Reading a Minibinder's Interface with a DUF427 Protein

The surface this minibinder covers is a patch of strands and loops on a bacterial DUF427 domain-containing protein, where aromatic rings, prolines and cysteines lie among charged side chains. The binder is a helical protein of 73 residues. Every structure and every verdict on binding here comes from prediction, and none has been measured.

Target sequence: MTQGHTITIDKSGERVRVVRDGQILAESDRALVLRETGCPPRYYLPPEDVRLDLLAASDTHTHCPFKGTASYWSLPGAADLAWAYPDPKPGVAEIKDHLCFYDVEVF

Starting binder sequence: GLSPSQRLVAILNSKPPMRDYFPAIAKDPSQKDKFLQWLKDKGIDLDKMKFKSEEDFMIKAINLYNQWKKDTN

The predicted pose of the binder on its target:
């Protein structure tokens, strides 16, 4: 009856782009794809591939017992549209400081 | 600190990525009250349960959610 909870992280190999209102907020061919039991895949982008200069750091934080405490970023009209783990739990250390957006395009 | 029951409610009201574990509630927030009522109807009181860790709490919460989904499909 008990089922395991698993997280895997792999290099995606895909091109990932985040566009909002005609503005490219991020684009990367170095995304990590995080797959987690029962969850949709989530793409974590290196901060170097994200237009952090266009985003505002948020006071929002959430805590995941599997991944750690997430910090968030916002745009006007799009509160908390991206998150990252600056101090991730050891099992997901690979995604440290990588940003994940709510919606992404994958090619 | 929050009790286990309060912690569950906070998680169910949370945002991505935390709410990814509870997709029916993420899609339709009114389903939250149905899930919470189902727990009561089954006699499940998280405040009387023991949890080995935060991970254990979360796994058990996800399992209860999945049982609810099975029972109501």
């Amino acid at each position: 009856m008990t089922q395991g909870h698993t997280i895997t992280i792999d290099k995606s190999g895909e091109r990932v782009r985040v566009v909002r209102d005609g503005q490219i907020l991020a684009e990367s061919d170095r995304a990590l794809v995080l797959r987690e039991t029962g969850c949709p895949p989530r793409y974590y982008l290196p901060p170097e591939d994200v237009r952090l200069d266009l985003l505002a750091a948020s006071d929002t934080h959430t805590h995941c017992p599997f991944k750690g405490t997430a910090s968030y970023w916002s745009l006007p009209g799009a509160a908390d549209l991206a998150w990252a783990y600056p101090d991730p739990k050891p099992g997901v250390a690979e995604i440290k400081d990588h940003l994940c957006f709510y919606d992404v395009e994958v090619f | 600190g929050l009790s286990p029951s309060q912690r569950l409610v906070a998680i169910l009201n949370s945002k991505p990525p935390m709410r990814d574990y509870f997709p029916a509630i993420a899609k339709d927030p009114s389903q939250k009250d149905k899930f919470l009522q189902w727990l009561k109807d089954k006699g499940i009181d998280l405040d009387k349960m023991k949890f080995k860790s935060e991970e254990d709490f979360m796994i058990k919460a996800i399992n209860l959610y999945n049982q609810w989904k099975k029972d109501t499909n």

Each mutant is made from the incumbent, the best binder so far, which at first is the starting design. All mutations are in the binder.

1. What follows from P17L, Y21S and I59S? In helix 2, Pro17 rests on target Trp83, while Tyr21 touches target His5, Glu36, Cys39 and Phe66 and hydrogen bonds to Glu36 and Lys67. Ile59, in helix 5, meets target Phe66. The mutant is a far poorer predicted binder, with no reliable placement on the target. Shrinking two large side chains to serine probably sacrifices packing, though the proline change may contribute.

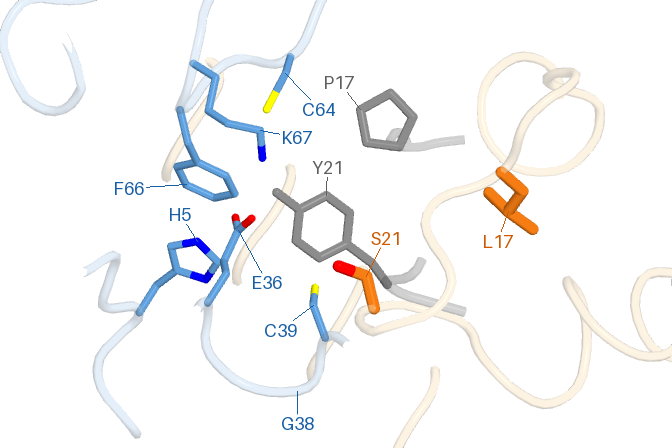
Y21S and P17L are overlaid on the earlier pose near target His5, Glu36 and Phe66, with old side chains gray, new ones orange and target residues blue. Dashes in these pictures mark polar contacts in a single prediction; the description keeps to bonds found in a majority of the models.

2. How does the binder respond to K15E, E54K and I59Q? Its loop residue Lys15 lies against target Thr60 and Tyr72 and forms a salt bridge with Asp80. In helix 5, Glu54 hydrogen bonds to target His63, and Ile59 touches target Phe66. The set is predicted to destabilize the complex severely, leaving the pose uncertain. Either charge reversal could bring like charges together, and glutamine may suit an aromatic neighbor less well than isoleucine.

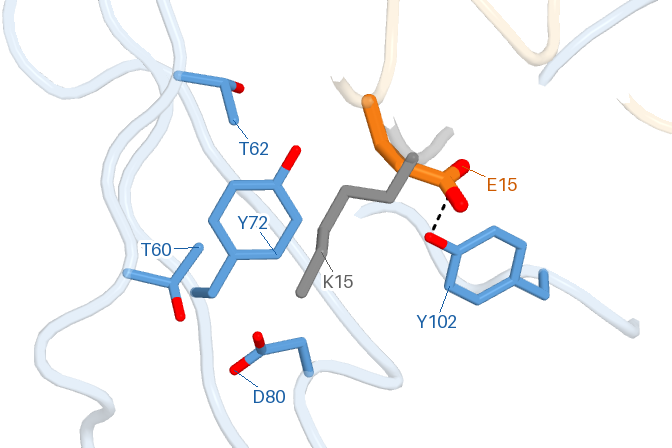
K15E is shown with target Thr60, Tyr72 and Asp80.

3. Does Q37K matter, at a helix 4 position with no lasting target contact? It is predicted to be tolerated, without gain, so the incumbent stays. Lysine also makes no consistent contact, which probably explains why the added charge goes unnoticed.

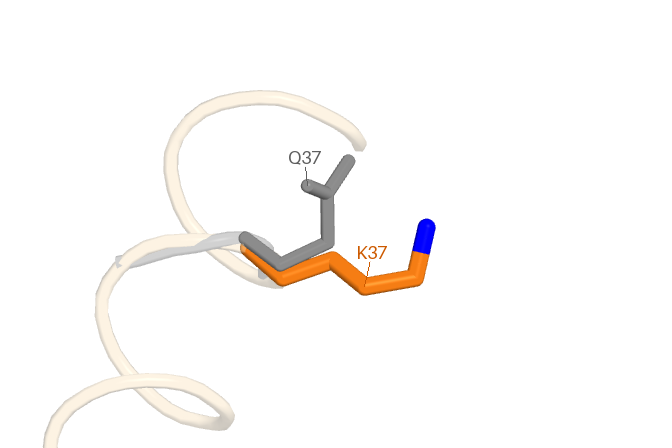
Q37K is shown, with no target residue near enough to draw.

4. What about P17G, E54G and I59F, whose original residues meet target Trp83, His63 and Phe66, respectively? This mutant underperforms badly in silico, and no dependable complex emerges. Glycines remove contact surface and can loosen helices, while phenylalanine may be too bulky for its site. Any of these could be responsible.

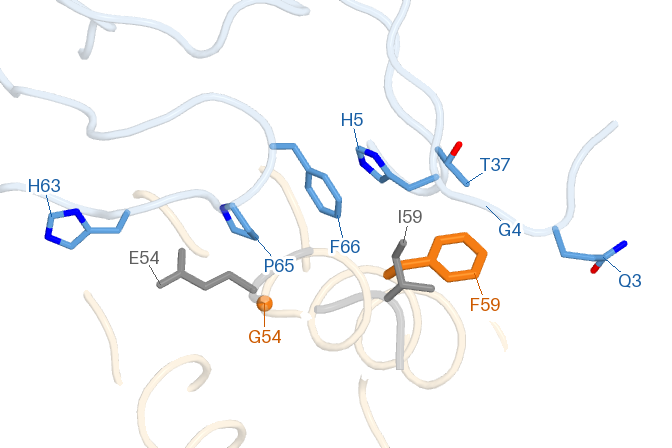
I59F and E54G appear with target His5, His63, Pro65 and Phe66.

5. What do M18N, Y21I and D33E do together? Met18, in helix 2, touches target Cys64; Tyr21 supplies ring packing and hydrogen bonds to target Glu36 and Lys67; Asp33, in helix 4, has no regular partner. The combination is predicted to stabilize the complex and becomes the incumbent. Asn18 keeps the Cys64 contact and hydrogen bonds to the backbone of target His63. Ile21 touches target His5 and Glu36 without tyrosine's hydrogen bonds, and Glu33 stays unengaged. Binder Lys15 also gains packing with target Thr62, and binder Glu54 with target His63 and Pro65. A short amide suits an exposed strand backbone and may seat the binder more closely, but no single mutation can claim the gain.

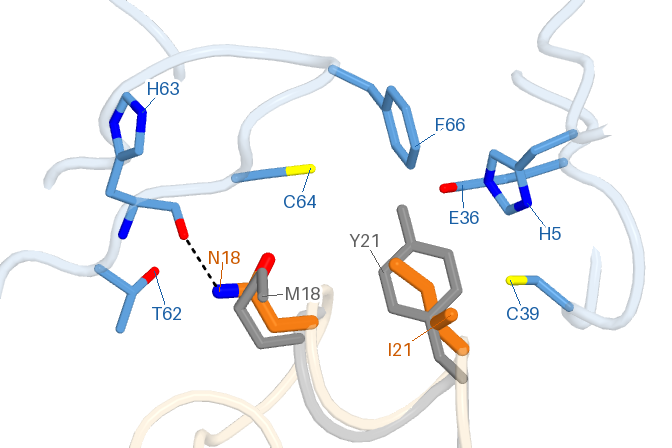
Y21I and M18N appear with target His5, Glu36, His63 and Cys64.

6. How does I21D fare, given that Ile21 touches target His5 and Glu36? The mutant is expected to be a much weaker binder. Its pose is unresolved, but a likely cause is that aspartate removes nonpolar surface and brings a negative charge near that of Glu36.

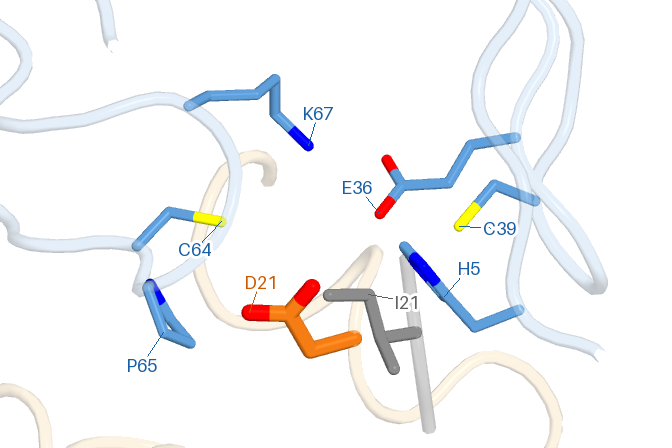
I21D is shown near target His5, Glu36 and Lys67.

7. What is the effect of I21L, I59D and I62L? Ile21 meets target His5 and Glu36, Ile59 meets target Phe66, and Ile62, also in helix 5, meets both His5 and Phe66. The trio is predicted to be highly damaging. Leu21 trades target His5 for Cys39, Asp59 and Leu62 keep their predecessors' partners, and binder Lys15 loses target Thr62. These small shifts hardly explain so large a drop. One plausible cost is stripping water from aspartate's charge to press it against a nonpolar ring.

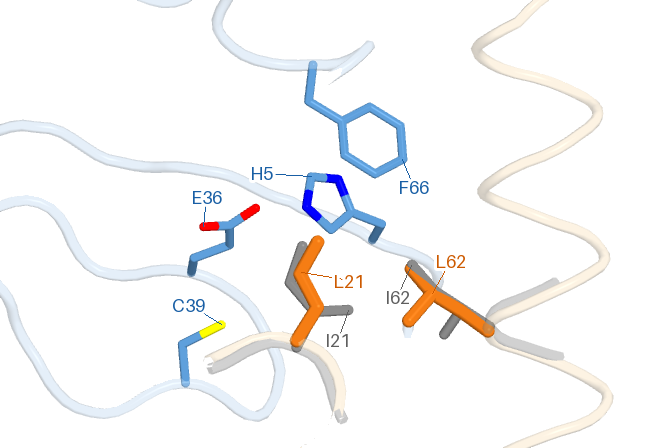
I21L and I62L appear with target His5, Glu36, Cys39 and Phe66.

8. Where do K15Q, P16W and I62S lead? Lys15 contacts target Thr60, Thr62, Tyr72 and Asp80. Its loop neighbor Pro16 nestles against target Trp83 and Tyr102, with a backbone hydrogen bond to Tyr72, and Ile62 covers target His5 and Phe66. The result is a far poorer predicted binder that cannot be placed with confidence. Tryptophan may not fit where a compact proline sits among aromatic rings, and serine offers little to replace isoleucine's packing.

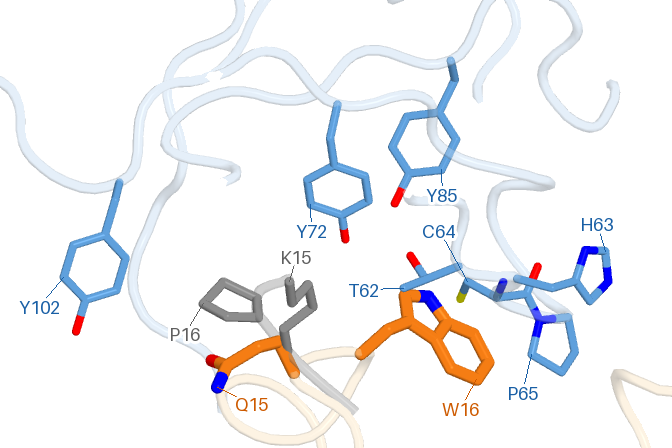
P16W and K15Q are overlaid on the earlier pose near target Thr62, Tyr72 and Tyr102.

9. What happens with K15R, E54L and N63Q? Lys15 pairs with target Asp80. Glu54 hydrogen bonds to target His63, touches Pro65 and forms a salt bridge with Lys89, while Asn63, in binder helix 5, touches target Thr2. In silico the mutant underperforms by a wide margin, and its position is uncertain. Leucine can make neither of glutamate's polar interactions, so it is a natural suspect, although the two milder changes are not cleared.

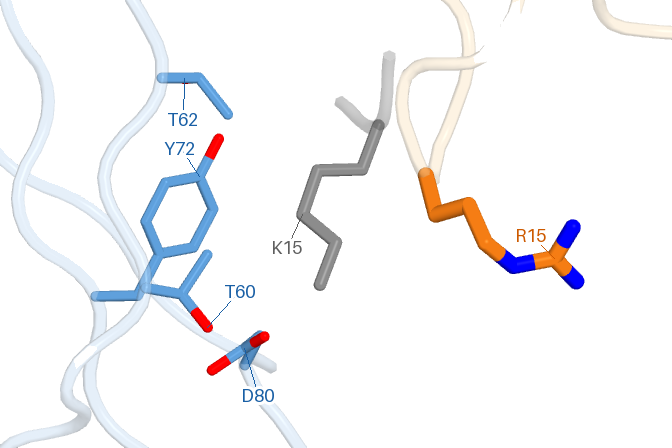
K15R is overlaid on the earlier pose beside target Thr60, Thr62, Tyr72 and Asp80.

10. How do K15Y, I59A and I62L compare with the incumbent? Lys15 lies by target Tyr72 and Asp80, and both isoleucines touch target Phe66. These mutations are predicted to destabilize the complex greatly, and no trustworthy pose results. Alanine may cover too little of Phe66. Every mutant altering Ile59 has fared poorly, but always with other mutations present, so its importance remains an inference.

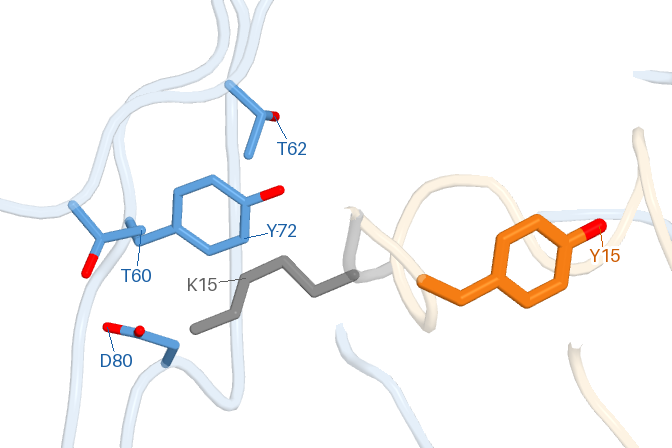
K15Y is overlaid on the earlier pose with target Thr60, Thr62, Tyr72 and Asp80.

11. Does I11M make a difference, when Ile11 in helix 1 has no lasting target contact? It is predicted to be advantageous and is carried forward. Met11 reaches target Pro65, while binder Ile21 loses touch with target Glu36. The longer, flexible side chain probably helps by extending nonpolar packing over the proline ring, and here the gain belongs to one mutation.

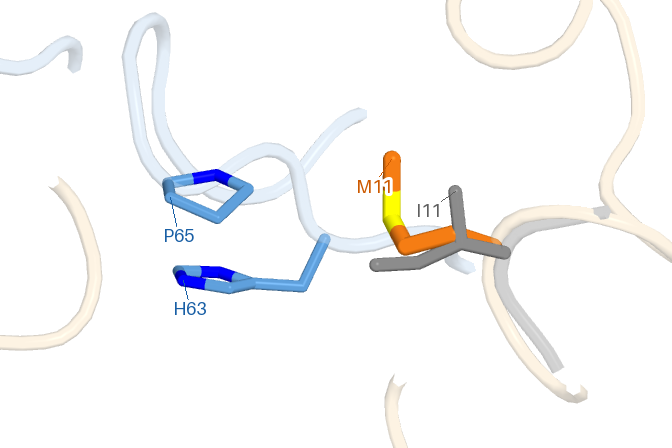
I11M is shown with target His63 and Pro65.

12. What comes of R7M, A10E and K15P? Arg7 and Ala10, in helix 1, have no regular partners, whereas Lys15 now touches target Thr60 and keeps its salt bridge to Asp80. The mutant outperforms the incumbent in silico and replaces it. Pro15 lies against target Thr62 and Tyr72, while Met7 and Glu10 remain unengaged. The salt bridge is thus dispensable in this setting. Proline may stiffen the loop while offering its ring to the tyrosine, though the helix 1 mutations could help indirectly.

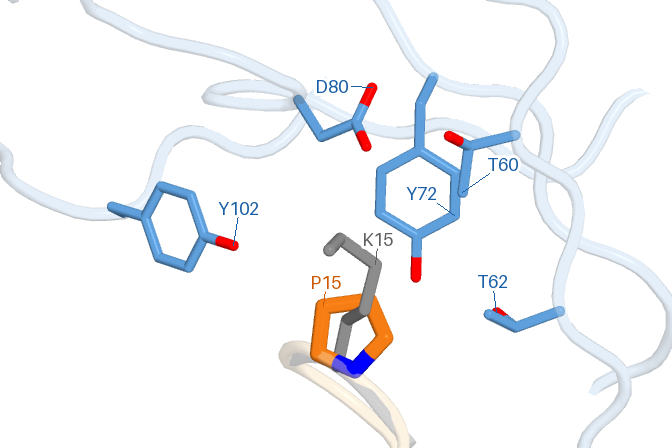
K15P appears with target Thr60, Thr62, Tyr72 and Asp80.

13. What does D56E change, at a helix 5 site without a consistent target partner? Predicted binding stays about level, and the mutation is not kept. Glutamate preserves the charge and likewise finds no partner, so the interface probably sees little difference.

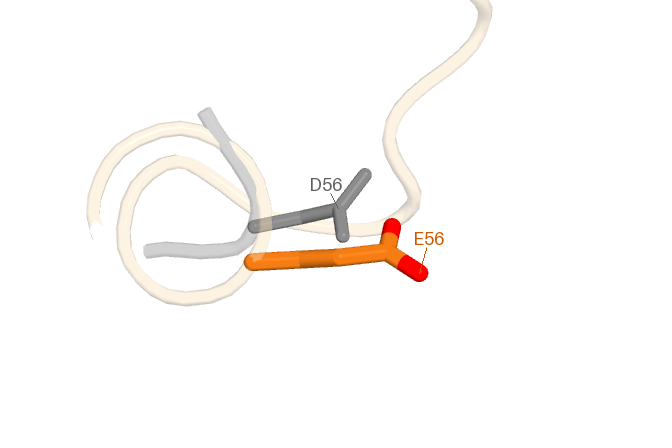
D56E is shown, with no target residue within drawing range.

14. How does the complex take N18S, D20V and E55F? Asn18 bonds to the backbone of target His63. Asp20, in helix 2, touches target Cys39 and Pro40 and pairs with Arg42; Glu55, in helix 5, touches target Phe66 and pairs with Lys89. A much weaker binder is expected, with no credible bound arrangement. Nonpolar replacements cannot keep either salt bridge, and serine may be too short to reach the backbone, but these costs cannot be separated.

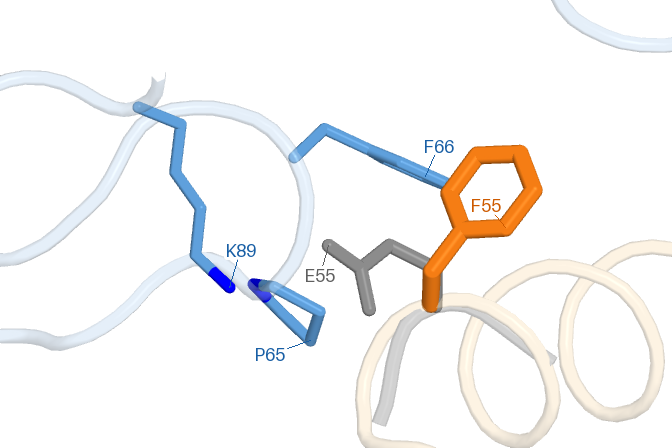
E55F is overlaid on the earlier pose near target Pro65, Phe66 and Lys89.

15. What does E54Q do, where Glu54 engages target His63, Pro65 and Lys89? The mutant is a poorer predicted binder and is set aside. Gln54 keeps the hydrogen bond to His63 and the contact with Pro65, but lacks the Lys89 salt bridge. Binder Glu55 also loses its bridge to that lysine, and binder Met11 leaves target Pro65. Since glutamine nearly matches glutamate in shape, the negative charge appears to help hold this region together.

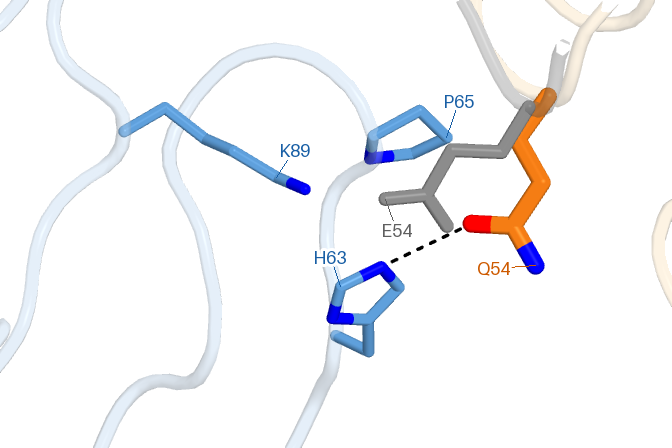
E54Q is shown with target His63, Pro65 and Lys89.

16. Is there any consequence to K50E, a charge reversal at a loop residue with no persistent target contact? It is predicted to be tolerated but no better, leaving the incumbent in place. Glu50 stays clear of the target too, presumably too distant for its charge to count.

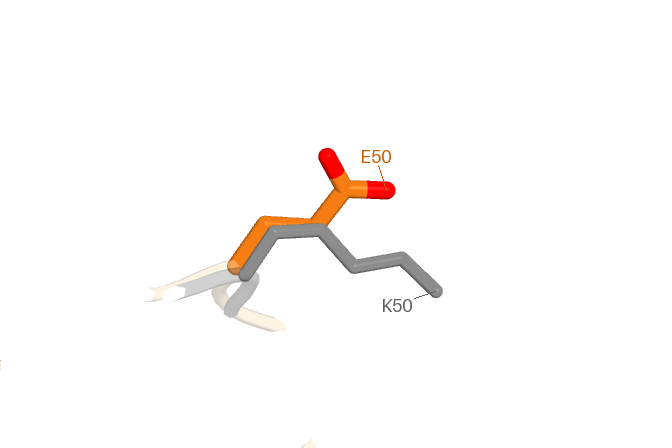
K50E is shown, with no target residue close enough to include.

17. What results from P15D, N18Q and M58F? Pro15 meets target Thr62 and Tyr72, Asn18 meets target His63 and Cys64, and Met58, in helix 5, lies across target Pro65 and Phe66. Together they are predicted to be very damaging, and the pose becomes unreliable. Aspartate could be repelled by target Asp80, glutamine could overshoot the backbone hydrogen bond, and a rigid ring may fit less well than methionine.

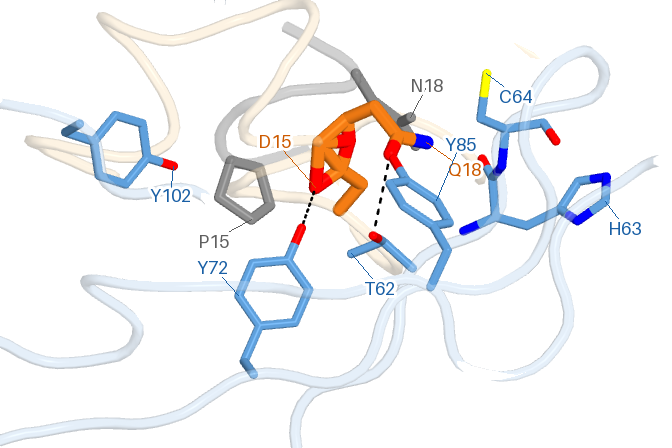
N18Q and P15D appear with target Thr62, His63, Cys64 and Tyr72.

18. How do P17H, E54K and M58Y play out? Pro17 rests on target Trp83, Glu54 engages target His63, Pro65 and Lys89, and Met58 covers target Pro65 and Phe66. The mutant underperforms heavily in silico, and the binder shifts. His17 hydrogen bonds to target Glu36, Tyr58 to the backbone of target Thr37, and Lys54 to the backbone of target Pro65, close to the like charge of Lys89. Binder Met7 and Glu10 gain contacts, but binder Pro15 loses target Thr62, and Pro16 loses target Tyr102 and its bond to Tyr72. The new hydrogen bonds apparently cannot repay the repulsion and the displaced proline segment.

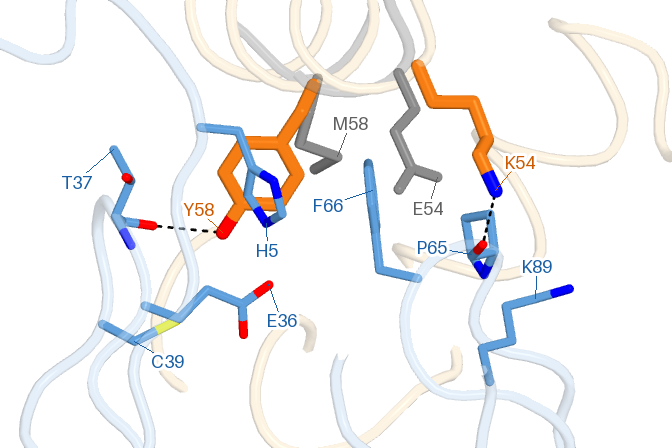
M58Y and E54K appear near target Thr37, Pro65, Phe66 and Lys89, with the old binder overlaid on the new pose.

The best design overall is mutant 12, which carries R7M, A10E, I11M, K15P, M18N, Y21I and D33E. It is expected to be a far stronger binder than the starting design, and its interface is modelled with confidence.

Final binder sequence: GLSPSQMLVEMLNSPPPNRDIFPAIAKDPSQKEKFLQWLKDKGIDLDKMKFKSEEDFMIKAINLYNQWKKDTN

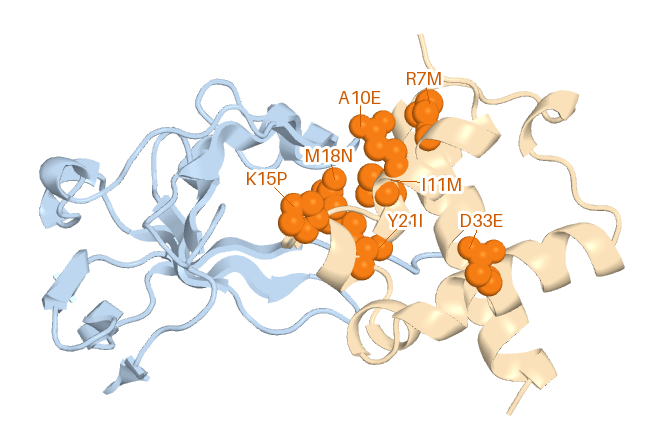
The whole final complex is shown with the target pale blue, the binder pale orange and side chains that differ from the start as orange spheres.

The predictions favor nonpolar cover for two parts of this target. Compact prolines at binder positions 15, 16 and 17 lie against target Thr62, Tyr72, Trp83 and Tyr102. Flexible methionines at 11 and 58, with isoleucines at 59 and 62, surround target Pro65 and Phe66. Of these choices, only Met11 was tested alone.

They also favor well-placed polar groups: a short amide at binder position 18 for the backbone of target His63, an acid at 20 for target Arg42, and acids at 54 and 55 for target Lys89, with the clearest evidence at 54. They argue against an acid at binder position 21 and against removing the negative charge at 54. Less directly, the combined mutants warn against small or polar residues in place of the isoleucines facing target Phe66, aromatic bulk at binder positions 58 and 59, and replacing binder Pro16 or Pro17. Isolated changes away from the interface, at binder positions 37, 50 and 56, offer no predicted benefit.